# A minibinder against a Leminorella grimontii protein

The starting design was a 75-residue minibinder that sat along a strand and neighbouring loops of its target, the nucleotide modification associated domain-containing protein from Leminorella grimontii. All structures and outcomes here were predicted by computation, and none was tested experimentally.

Target sequence: MSLASYDQPDLQPFSFPAGWYIRSNRFTTLNPEALGPSDWEKPLFLFEDIAQFEFLTNGDRWTIDVGYYPEDSPEGAFGCYLIKNVDWQEPEDEFRSRSQPEAAKKIQLWIDRISGEK

Starting design: SKIVKISVIILIKTPNGIETKIIDLEVDEEVYESPEETTKEIEVDGVKLTAIIKNGVVSFKVYKGGSLSVAARIN

Folding the sequences together gives this model.
């Protein structure tokens, strides 16, 4: 992990159909579950505002919001939210996990589901 | 007169693994910070994106997708 402090892992690829907006994206393959205690002593860039993806369909605005809470903390986890029409008070779905692969999988399931709706 | 340098980092998943493509853009600082939208079209390896630049933010619209991820880095 000697280069983690200034080297960033690759961005996580997703399958995006046409029409998606990528408003911000710092969602990498970094997996908190795979880190040892010393890794947390350096910046990991696990921010609260990692990624926002957006899709407009049939008059609805869908947002996938991804953050890590609390930032850069070994006690933290990815918080993933599926938001319809800016209703942050009642997300359509939410998912919390320390596992990057689990978070990535959930996000892709949301992308696929939203892309298939009319 | 200042130039803002933007590196668009595109990761594309292929049968041979993940390929990294970097597209460098330059825009005037006035354009980068403007509330009016400026767009730049990007096509690489069968993926089509539009980079959208306004208010000091770079975002992307997907026109032809695939297994990809994209981010902008301001230099």
């Amino acid at each position: 992990m000697s280069l983690a402090s200034y080297d960033q892992p690759d961005l996580q690829p997703f399958s995006f159909p046409a029409g998606w907006y990528i408003r911000s994206n710092r969602f990498t393959t970094l997996n908190p579950e795979a880190l040892g205690p010393s890794d947390w002593e350096k910046p990991l860039f696990l921010f609260e505002d990692i990624a926002q993806f957006e899709f407009l369909t049939n008059g609805d605005r869908w947002t996938i919001d991804v953050g890590y809470y609390p930032e850069d903390s070994p006690e933290g986890a990815f918080g993933c939210y599926l938001i319809k029409n800016v209703d942050w008070q009642e997300p359509e779905d939410e998912f919390r996990s320390r596992s990057q692969p689990e978070a990535a999988k959930k996000i892709q399931l949301w992308i696929d589901r939203i892309s298939g709706e009319k | 007169s200042k130039i803002v340098k933007i590196s668009v980092i595109i990761l594309i998943k292929t049968p041979n693994g993940i390929e990294t493509k970097i597209i460098d853009l330059e825009v005037d600082e006035e354009v980068y910070e403007s509330p009016e939208e400026t767009t730049k079209e990007i096509e690489v390896d069968g993926v089509k994106l539009t980079a959208i630049i306004k208010n000091g933010v770079v975002s992307f619209k997907v026109y032809k997708g695939g297994s990809l991820s994209v981010a902008a880095r301001i230099n």

Residues belong to the binder unless marked as the target's. On the binder's fifth strand, Phe60 and Val62 made backbone hydrogen bonds to target Gly19, Trp20 and Ile22. Gly66, in the following loop, and Leu68, on the sixth strand, paired similarly with target Phe16 and Phe14. Side chains rested against target Leu11, Pro13, Tyr21 and Arg23.

## The hairpin and outlying loop

The first design changed Val62 to Tyr and Ser67 to Met. Val62 had paired with target Gly19 and Trp20, while Ser67 grazed target Pro13, Phe14 and Ser15. The variant was predicted to bind worse, and the start remained the working design. No reliable pose emerged, so contacts could not explain the loss.

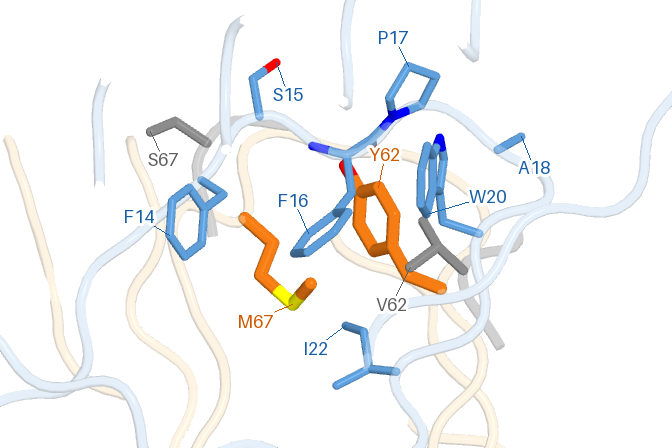
Val62 to Tyr and Ser67 to Met, overlaid on the earlier pose near target Phe14 through Ala18, with old side chains gray, new ones orange and target residues blue. In every panel, a dashed line is a polar contact in that particular model; only those that persist from model to model count as bonds in the text.

Next, Ser67, lightly touching that same target loop, went to Val. As a result, predicted affinity rose greatly, and this became the working design. Val67 made a backbone hydrogen bond to target Phe16, while Ile9 gained packing against target Leu11 and Leu68 against target Phe14. Valine favors an extended backbone, which may have helped align the pairing.

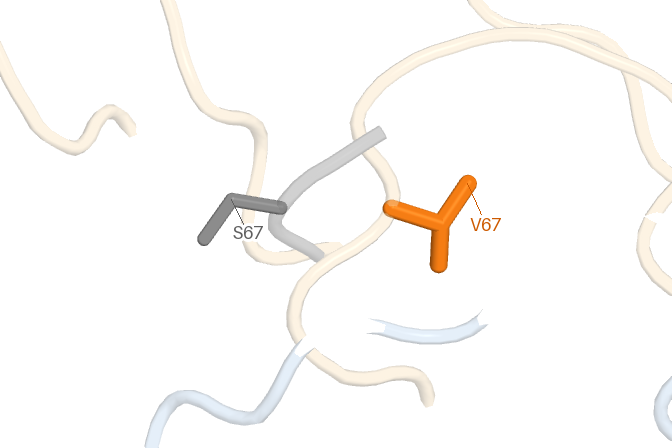
Ser67 to Val, with no target residue near enough to draw.

Val67 to Ile came with Ala71 to Val. Val67 had paired with target Phe16, and Ala71 lay against target Leu11. The computed consequence was greatly weakened binding, and both were dropped. Those contacts survived, but Ile9 lost target Leu11. Extra bulk may have shifted the fit, though neither replacement was isolated.

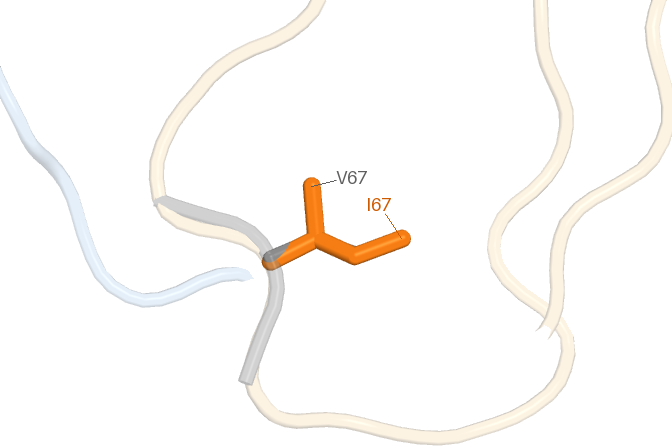
Val67 to Ile, with no target residue in drawing range.

Pro15, in a loop without lasting target contact, became Glu. In the prediction, this appeared neutral, and Pro15 stayed. The glutamate found no steady partner either, probably explaining the indifference.

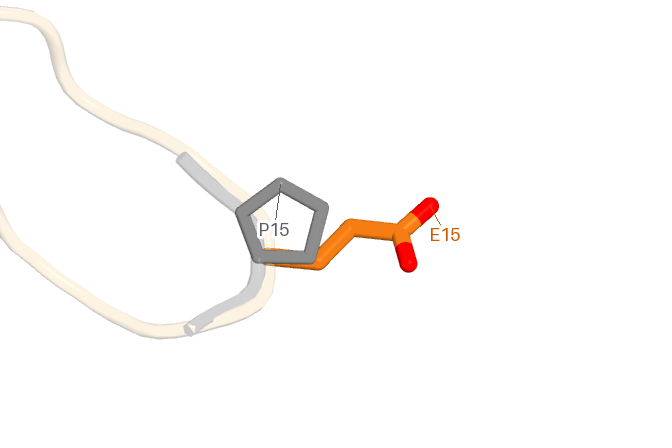
Pro15 to Glu, with no target residue close enough to show.

## Side chains along the paired strands

Ser59, which lay against target Arg23, went to Thr. This variant was predicted to bind far worse and was set aside. The binder adopted a different pose, with Thr59 touching target Pro13 and hydrogen bonding to target Ser15. The contacts did not reveal why one methyl group moved it.

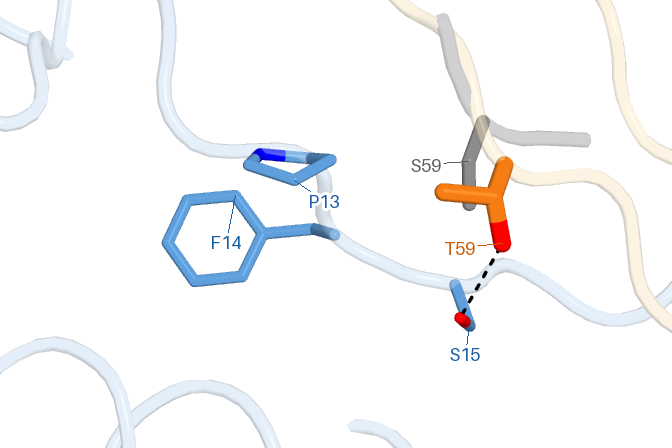
Ser59 to Thr, overlaid in the variant's pose beside target Pro13, Phe14 and Ser15.

Leu11 to Trp was combined with Lys61 to Phe. Binder Leu11 had covered target Leu11 and Pro13, while Lys61 touched and hydrogen bonded to target Tyr21. As a result of the pair, much predicted affinity was lost, and neither was kept. The binder could not be placed reliably. Either large ring might have crowded the interface.

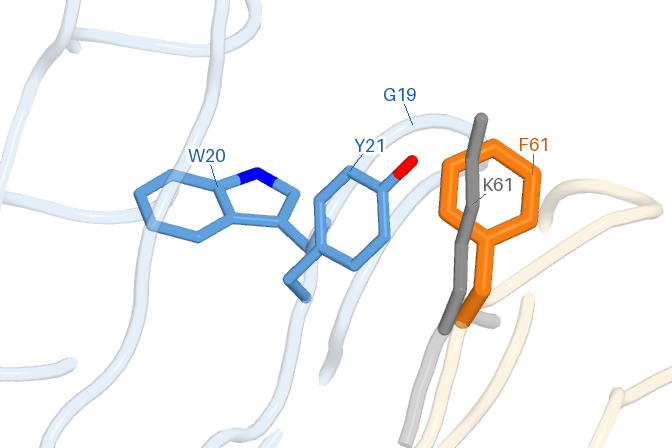
Lys61 to Phe near target Gly19, Trp20 and Tyr21.

Gly66, which had no steady target contact in the working design, became Glu. The modelled consequence was strengthened binding, and the replacement was carried forward. Glu66 touched and hydrogen bonded to target Ser15. Val62 gained packing on target Pro17 and Gly65 a backbone bond to target Ala18, although Lys61 lost its hydrogen bond to target Tyr21. Exchanging flexible glycine for a side chain that reached the target probably steadied the loop.

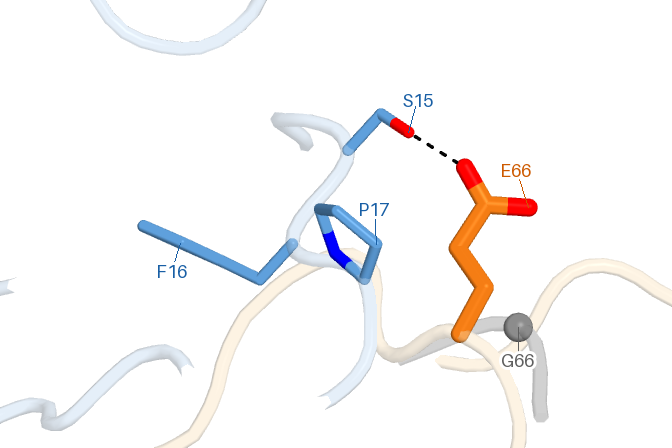
Gly66 to Glu beside target Ser15, Phe16 and Pro17.

Val57, just brushing target Arg23, went to Leu. By the calculation, this appeared neutral, and Val57 stayed. Leu57 made no lasting contact, suggesting that little had depended on this position.

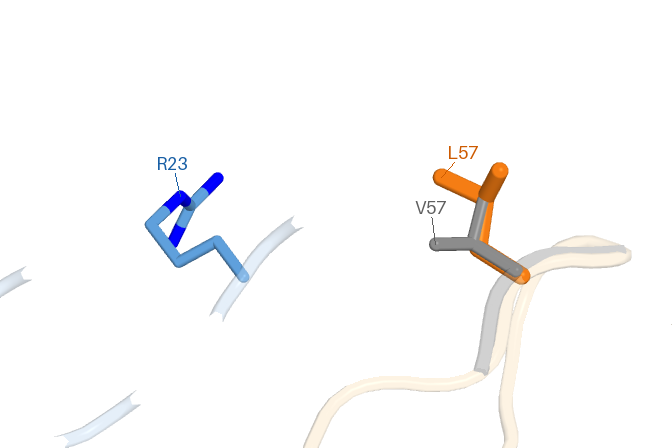
Val57 to Leu near target Arg23.

## The first strand's hydrophobic patch

Ile9 and Leu11 both went to Ala. Each had rested on target Leu11, and binder Leu11 also on target Pro13. The variant was predicted to bind far worse and was discarded. Ala9 touched target Leu3 instead, and Ala11 had no steady partner. Ser69 and Val70 lost hydrogen bonds to target Asn25, and Ala71 lost target Leu11. Together, the larger aliphatic side chains seemed to cover a nonpolar patch and keep the sixth strand seated.

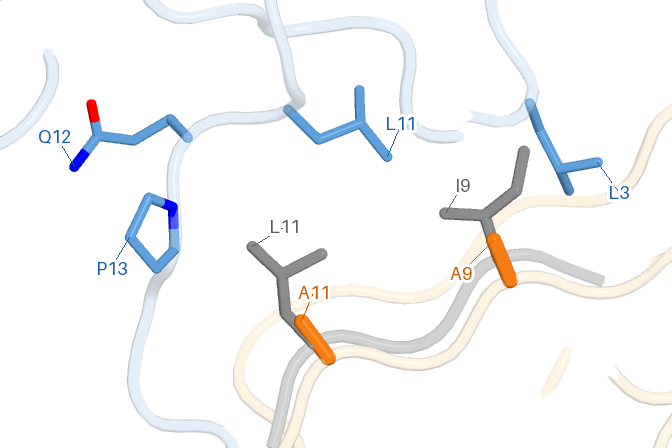
Ile9 to Ala and Leu11 to Ala, with target Leu3, Leu11, Gln12 and Pro13.

## The fifth strand

Ser59 to Thr returned alongside Tyr63 to Glu. Ser59 had lain against target Arg23, while Tyr63 grazed target Ala18. As a result, predicted affinity was gained, and both entered the working design. Thr59 packed against target Tyr21 and Arg23, Val57 settled against target Arg23, and Glu63 still only grazed target Ala18. Broader packing may have helped, but threonine alone had fared badly earlier. Its effect presumably depended on Glu63, the previously added Glu66, or both.

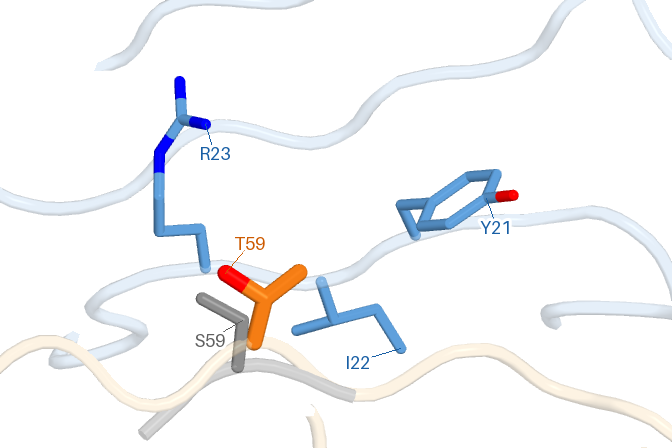
Ser59 to Thr beside target Tyr21, Ile22 and Arg23.

Thr59, spanning target Tyr21 and Arg23, then became Asp. The expected consequence was preserved binding, and Thr59 stayed. Asp59 formed a salt bridge with target Arg23 and a hydrogen bond to the backbone of target Ser24. These perhaps offset its lost packing on target Tyr21 and that of Val57 on target Arg23.

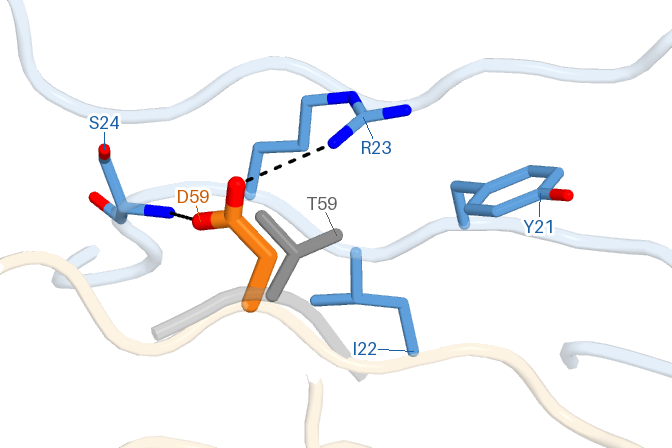
Thr59 to Asp with target Tyr21 through Ser24.

Phe60 to Leu came with Arg73 to Thr. Phe60 had paired with target Ile22, while Arg73 skimmed target Leu11 and Asn25. In the model, the pair appeared neutral and was not retained. Leu60 kept the backbone bond, which apparently needed no aromatic ring. Thr73 touched target Met1, and Ile9 lost target Leu11.

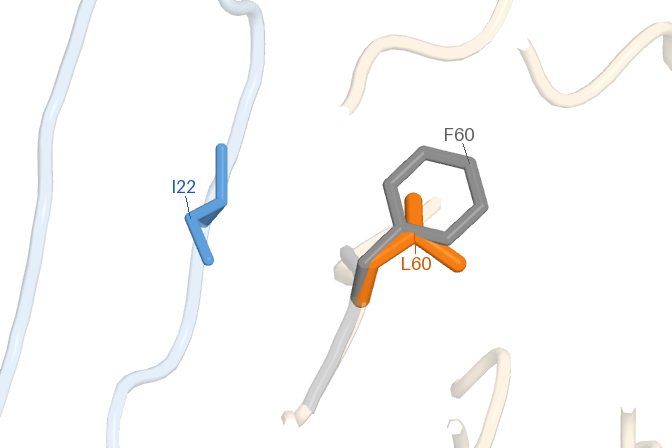
Phe60 to Leu beside target Ile22.

## The sixth strand and the rest of the hairpin

Val70, which touched target Ile22 and hydrogen bonded through its backbone to target Asn25, went to Ser. The variant was predicted to bind about as well, and Val70 stayed. Ser70 kept the bond but lost the packing. Gly65 also lost its bond to target Ala18, and Val67 its packing on target Phe16. The hydrophobic side chain at position 70 seemed dispensable.

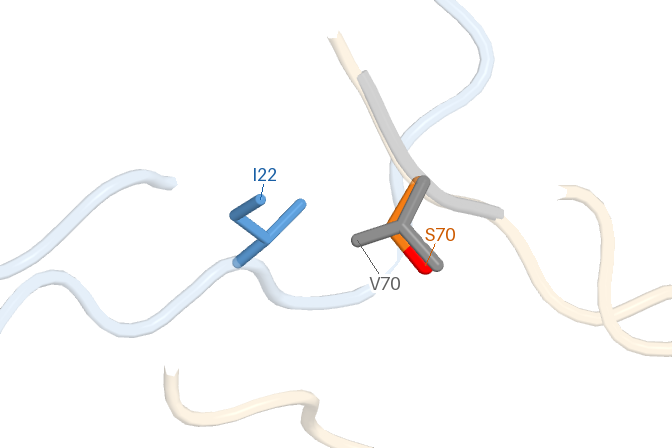
Val70 to Ser near target Ile22.

Val62 to Ala was combined with Leu68 to Tyr. Besides their backbone bonds, Val62 had packed against target Pro17 and Ala18, and Leu68 against target Pro13 and Phe14. As a result, computed affinity fell sharply, and both were dropped. No dependable pose was found. Lost packing at position 62 or added bulk at 68 could have been responsible.

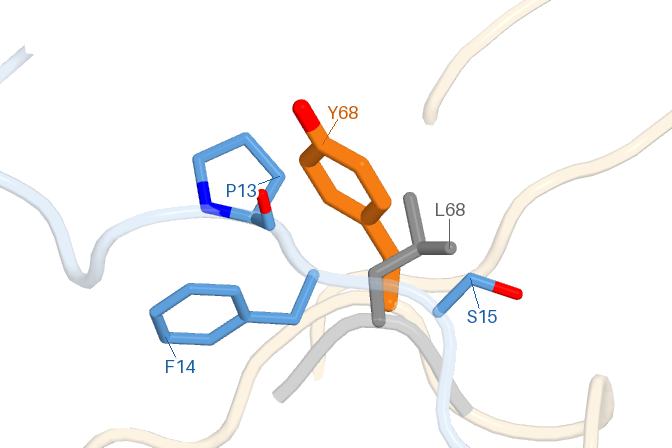
Leu68 to Tyr, overlaid on the earlier pose beside target Pro13, Phe14 and Ser15.

Lys64 and Val70 both became Ala. Lys64 had brushed target Ala18, while Val70 contacted target Ile22 and Asn25. The predicted consequence was preserved binding, and neither was adopted. Ala64 still brushed target Ala18, and Ala70 kept its backbone bond. The same contacts vanished as with Ser70, while Val62 gained target Trp20. Again, side-chain size at position 70 appeared unimportant.

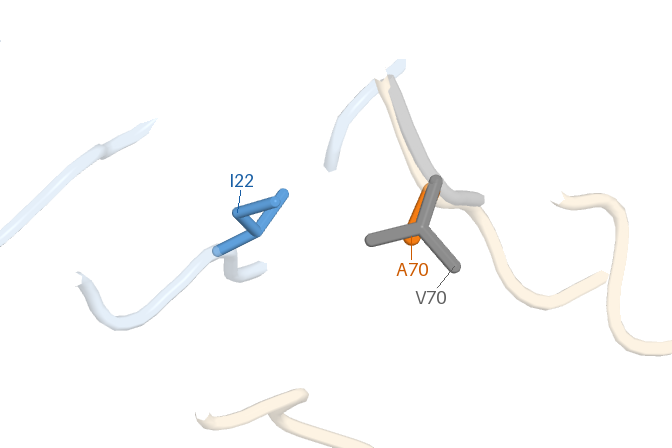
Val70 to Ala near target Ile22.

Glu66, touching and hydrogen bonding to target Ser15, went to Lys. In the prediction, the charge reversal appeared neutral, and Glu66 stayed. Lys66 kept the packing without the bond, suggesting that having a side chain here mattered more than its charge.

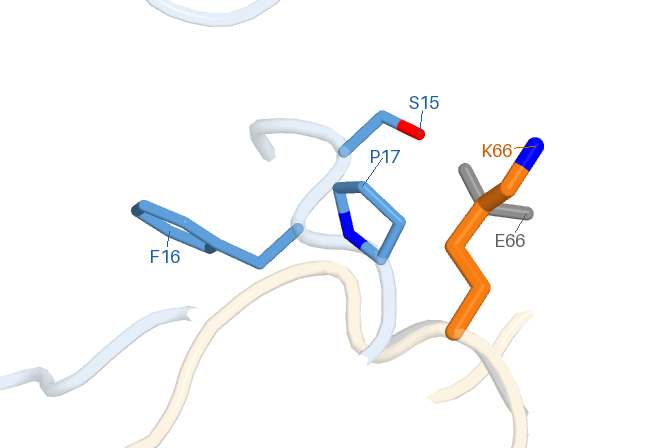
Glu66 to Lys beside target Ser15, Phe16 and Pro17.

Thr59, against target Tyr21 and Arg23, became Val. This variant was expected to bind about as well and was not kept. Val59 held both contacts, though Val57 lost target Arg23 and Gly65 its bond to target Ala18. The two residues share a branched shape, so threonine's hydroxyl was probably unnecessary.

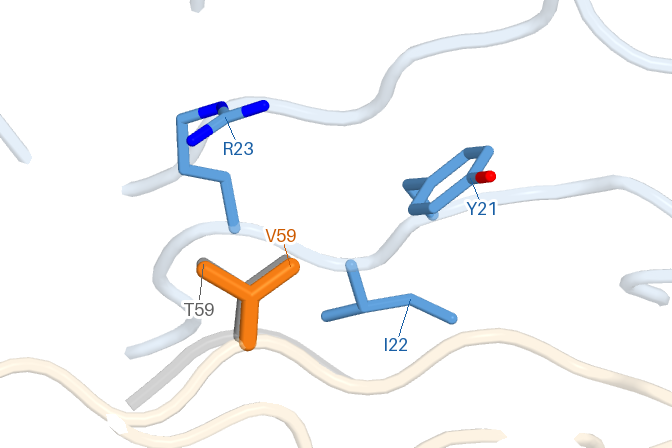
Thr59 to Val with target Tyr21, Ile22 and Arg23.

Leu68, packed against target Pro13 and Phe14 and backbone bonded to the latter, went to Glu. As a result, predicted affinity was neither gained nor lost, and Leu68 stayed. Glu68 kept these contacts, its methylene groups perhaps standing in for leucine. Glu66 gained packing on target Phe16 and Pro17, while Arg73 approached the like charge of target Arg26.

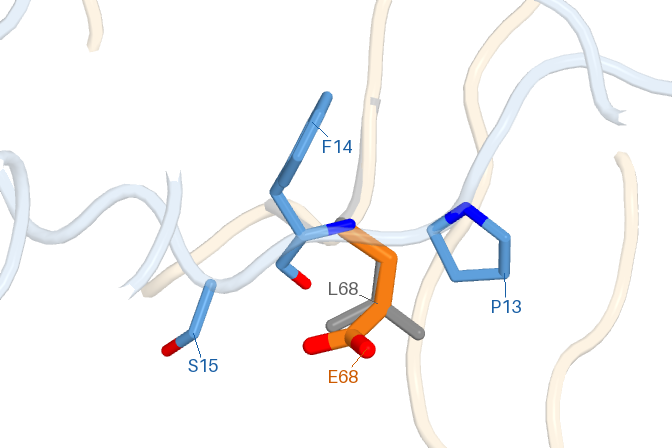
Leu68 to Glu beside target Pro13, Phe14 and Ser15.

## The whole interface

The best design carried Ser59 to Thr, Tyr63 to Glu, Gly66 to Glu and Ser67 to Val. It was predicted to bind far better than the start, with a confidently modelled interface.

Final design: SKIVKISVIILIKTPNGIETKIIDLEVDEEVYESPEETTKEIEVDGVKLTAIIKNGVVTFKVEKGEVLSVAARIN

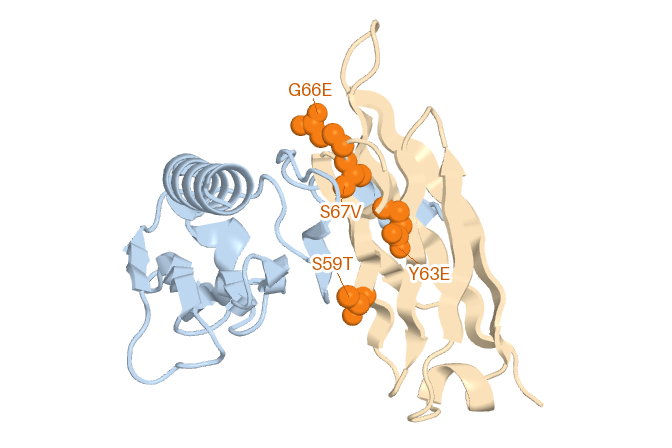
The final complex, with the target pale blue, the binder pale orange and side chains that differ from the start as orange spheres.

The predictions favored a hairpin whose backbone paired with the target from Phe14 to Ile22, through binder positions 60, 62, 65, 67 and 68. Its loop did best with valine at 67 and a long side chain of either charge at 66, reaching target Ser15. They also favored keeping aliphatic Ile9 and Leu11 over target Leu11 and Pro13. With Glu63 and Glu66 present, position 59 could face target Arg23 with a small branched residue or a salt-bridging aspartate. Leucine was tolerated at 60, glutamate at 68, and serine or alanine at 70.

The predictions disfavored trimming positions 9 and 11 together, and threonine at 59 without the two glutamates. Other combinations to avoid were aromatic rings at 11 and 61, extra bulk at 67 and 71, and both pairs that replaced Val62, although no single replacement within those pairs could be blamed.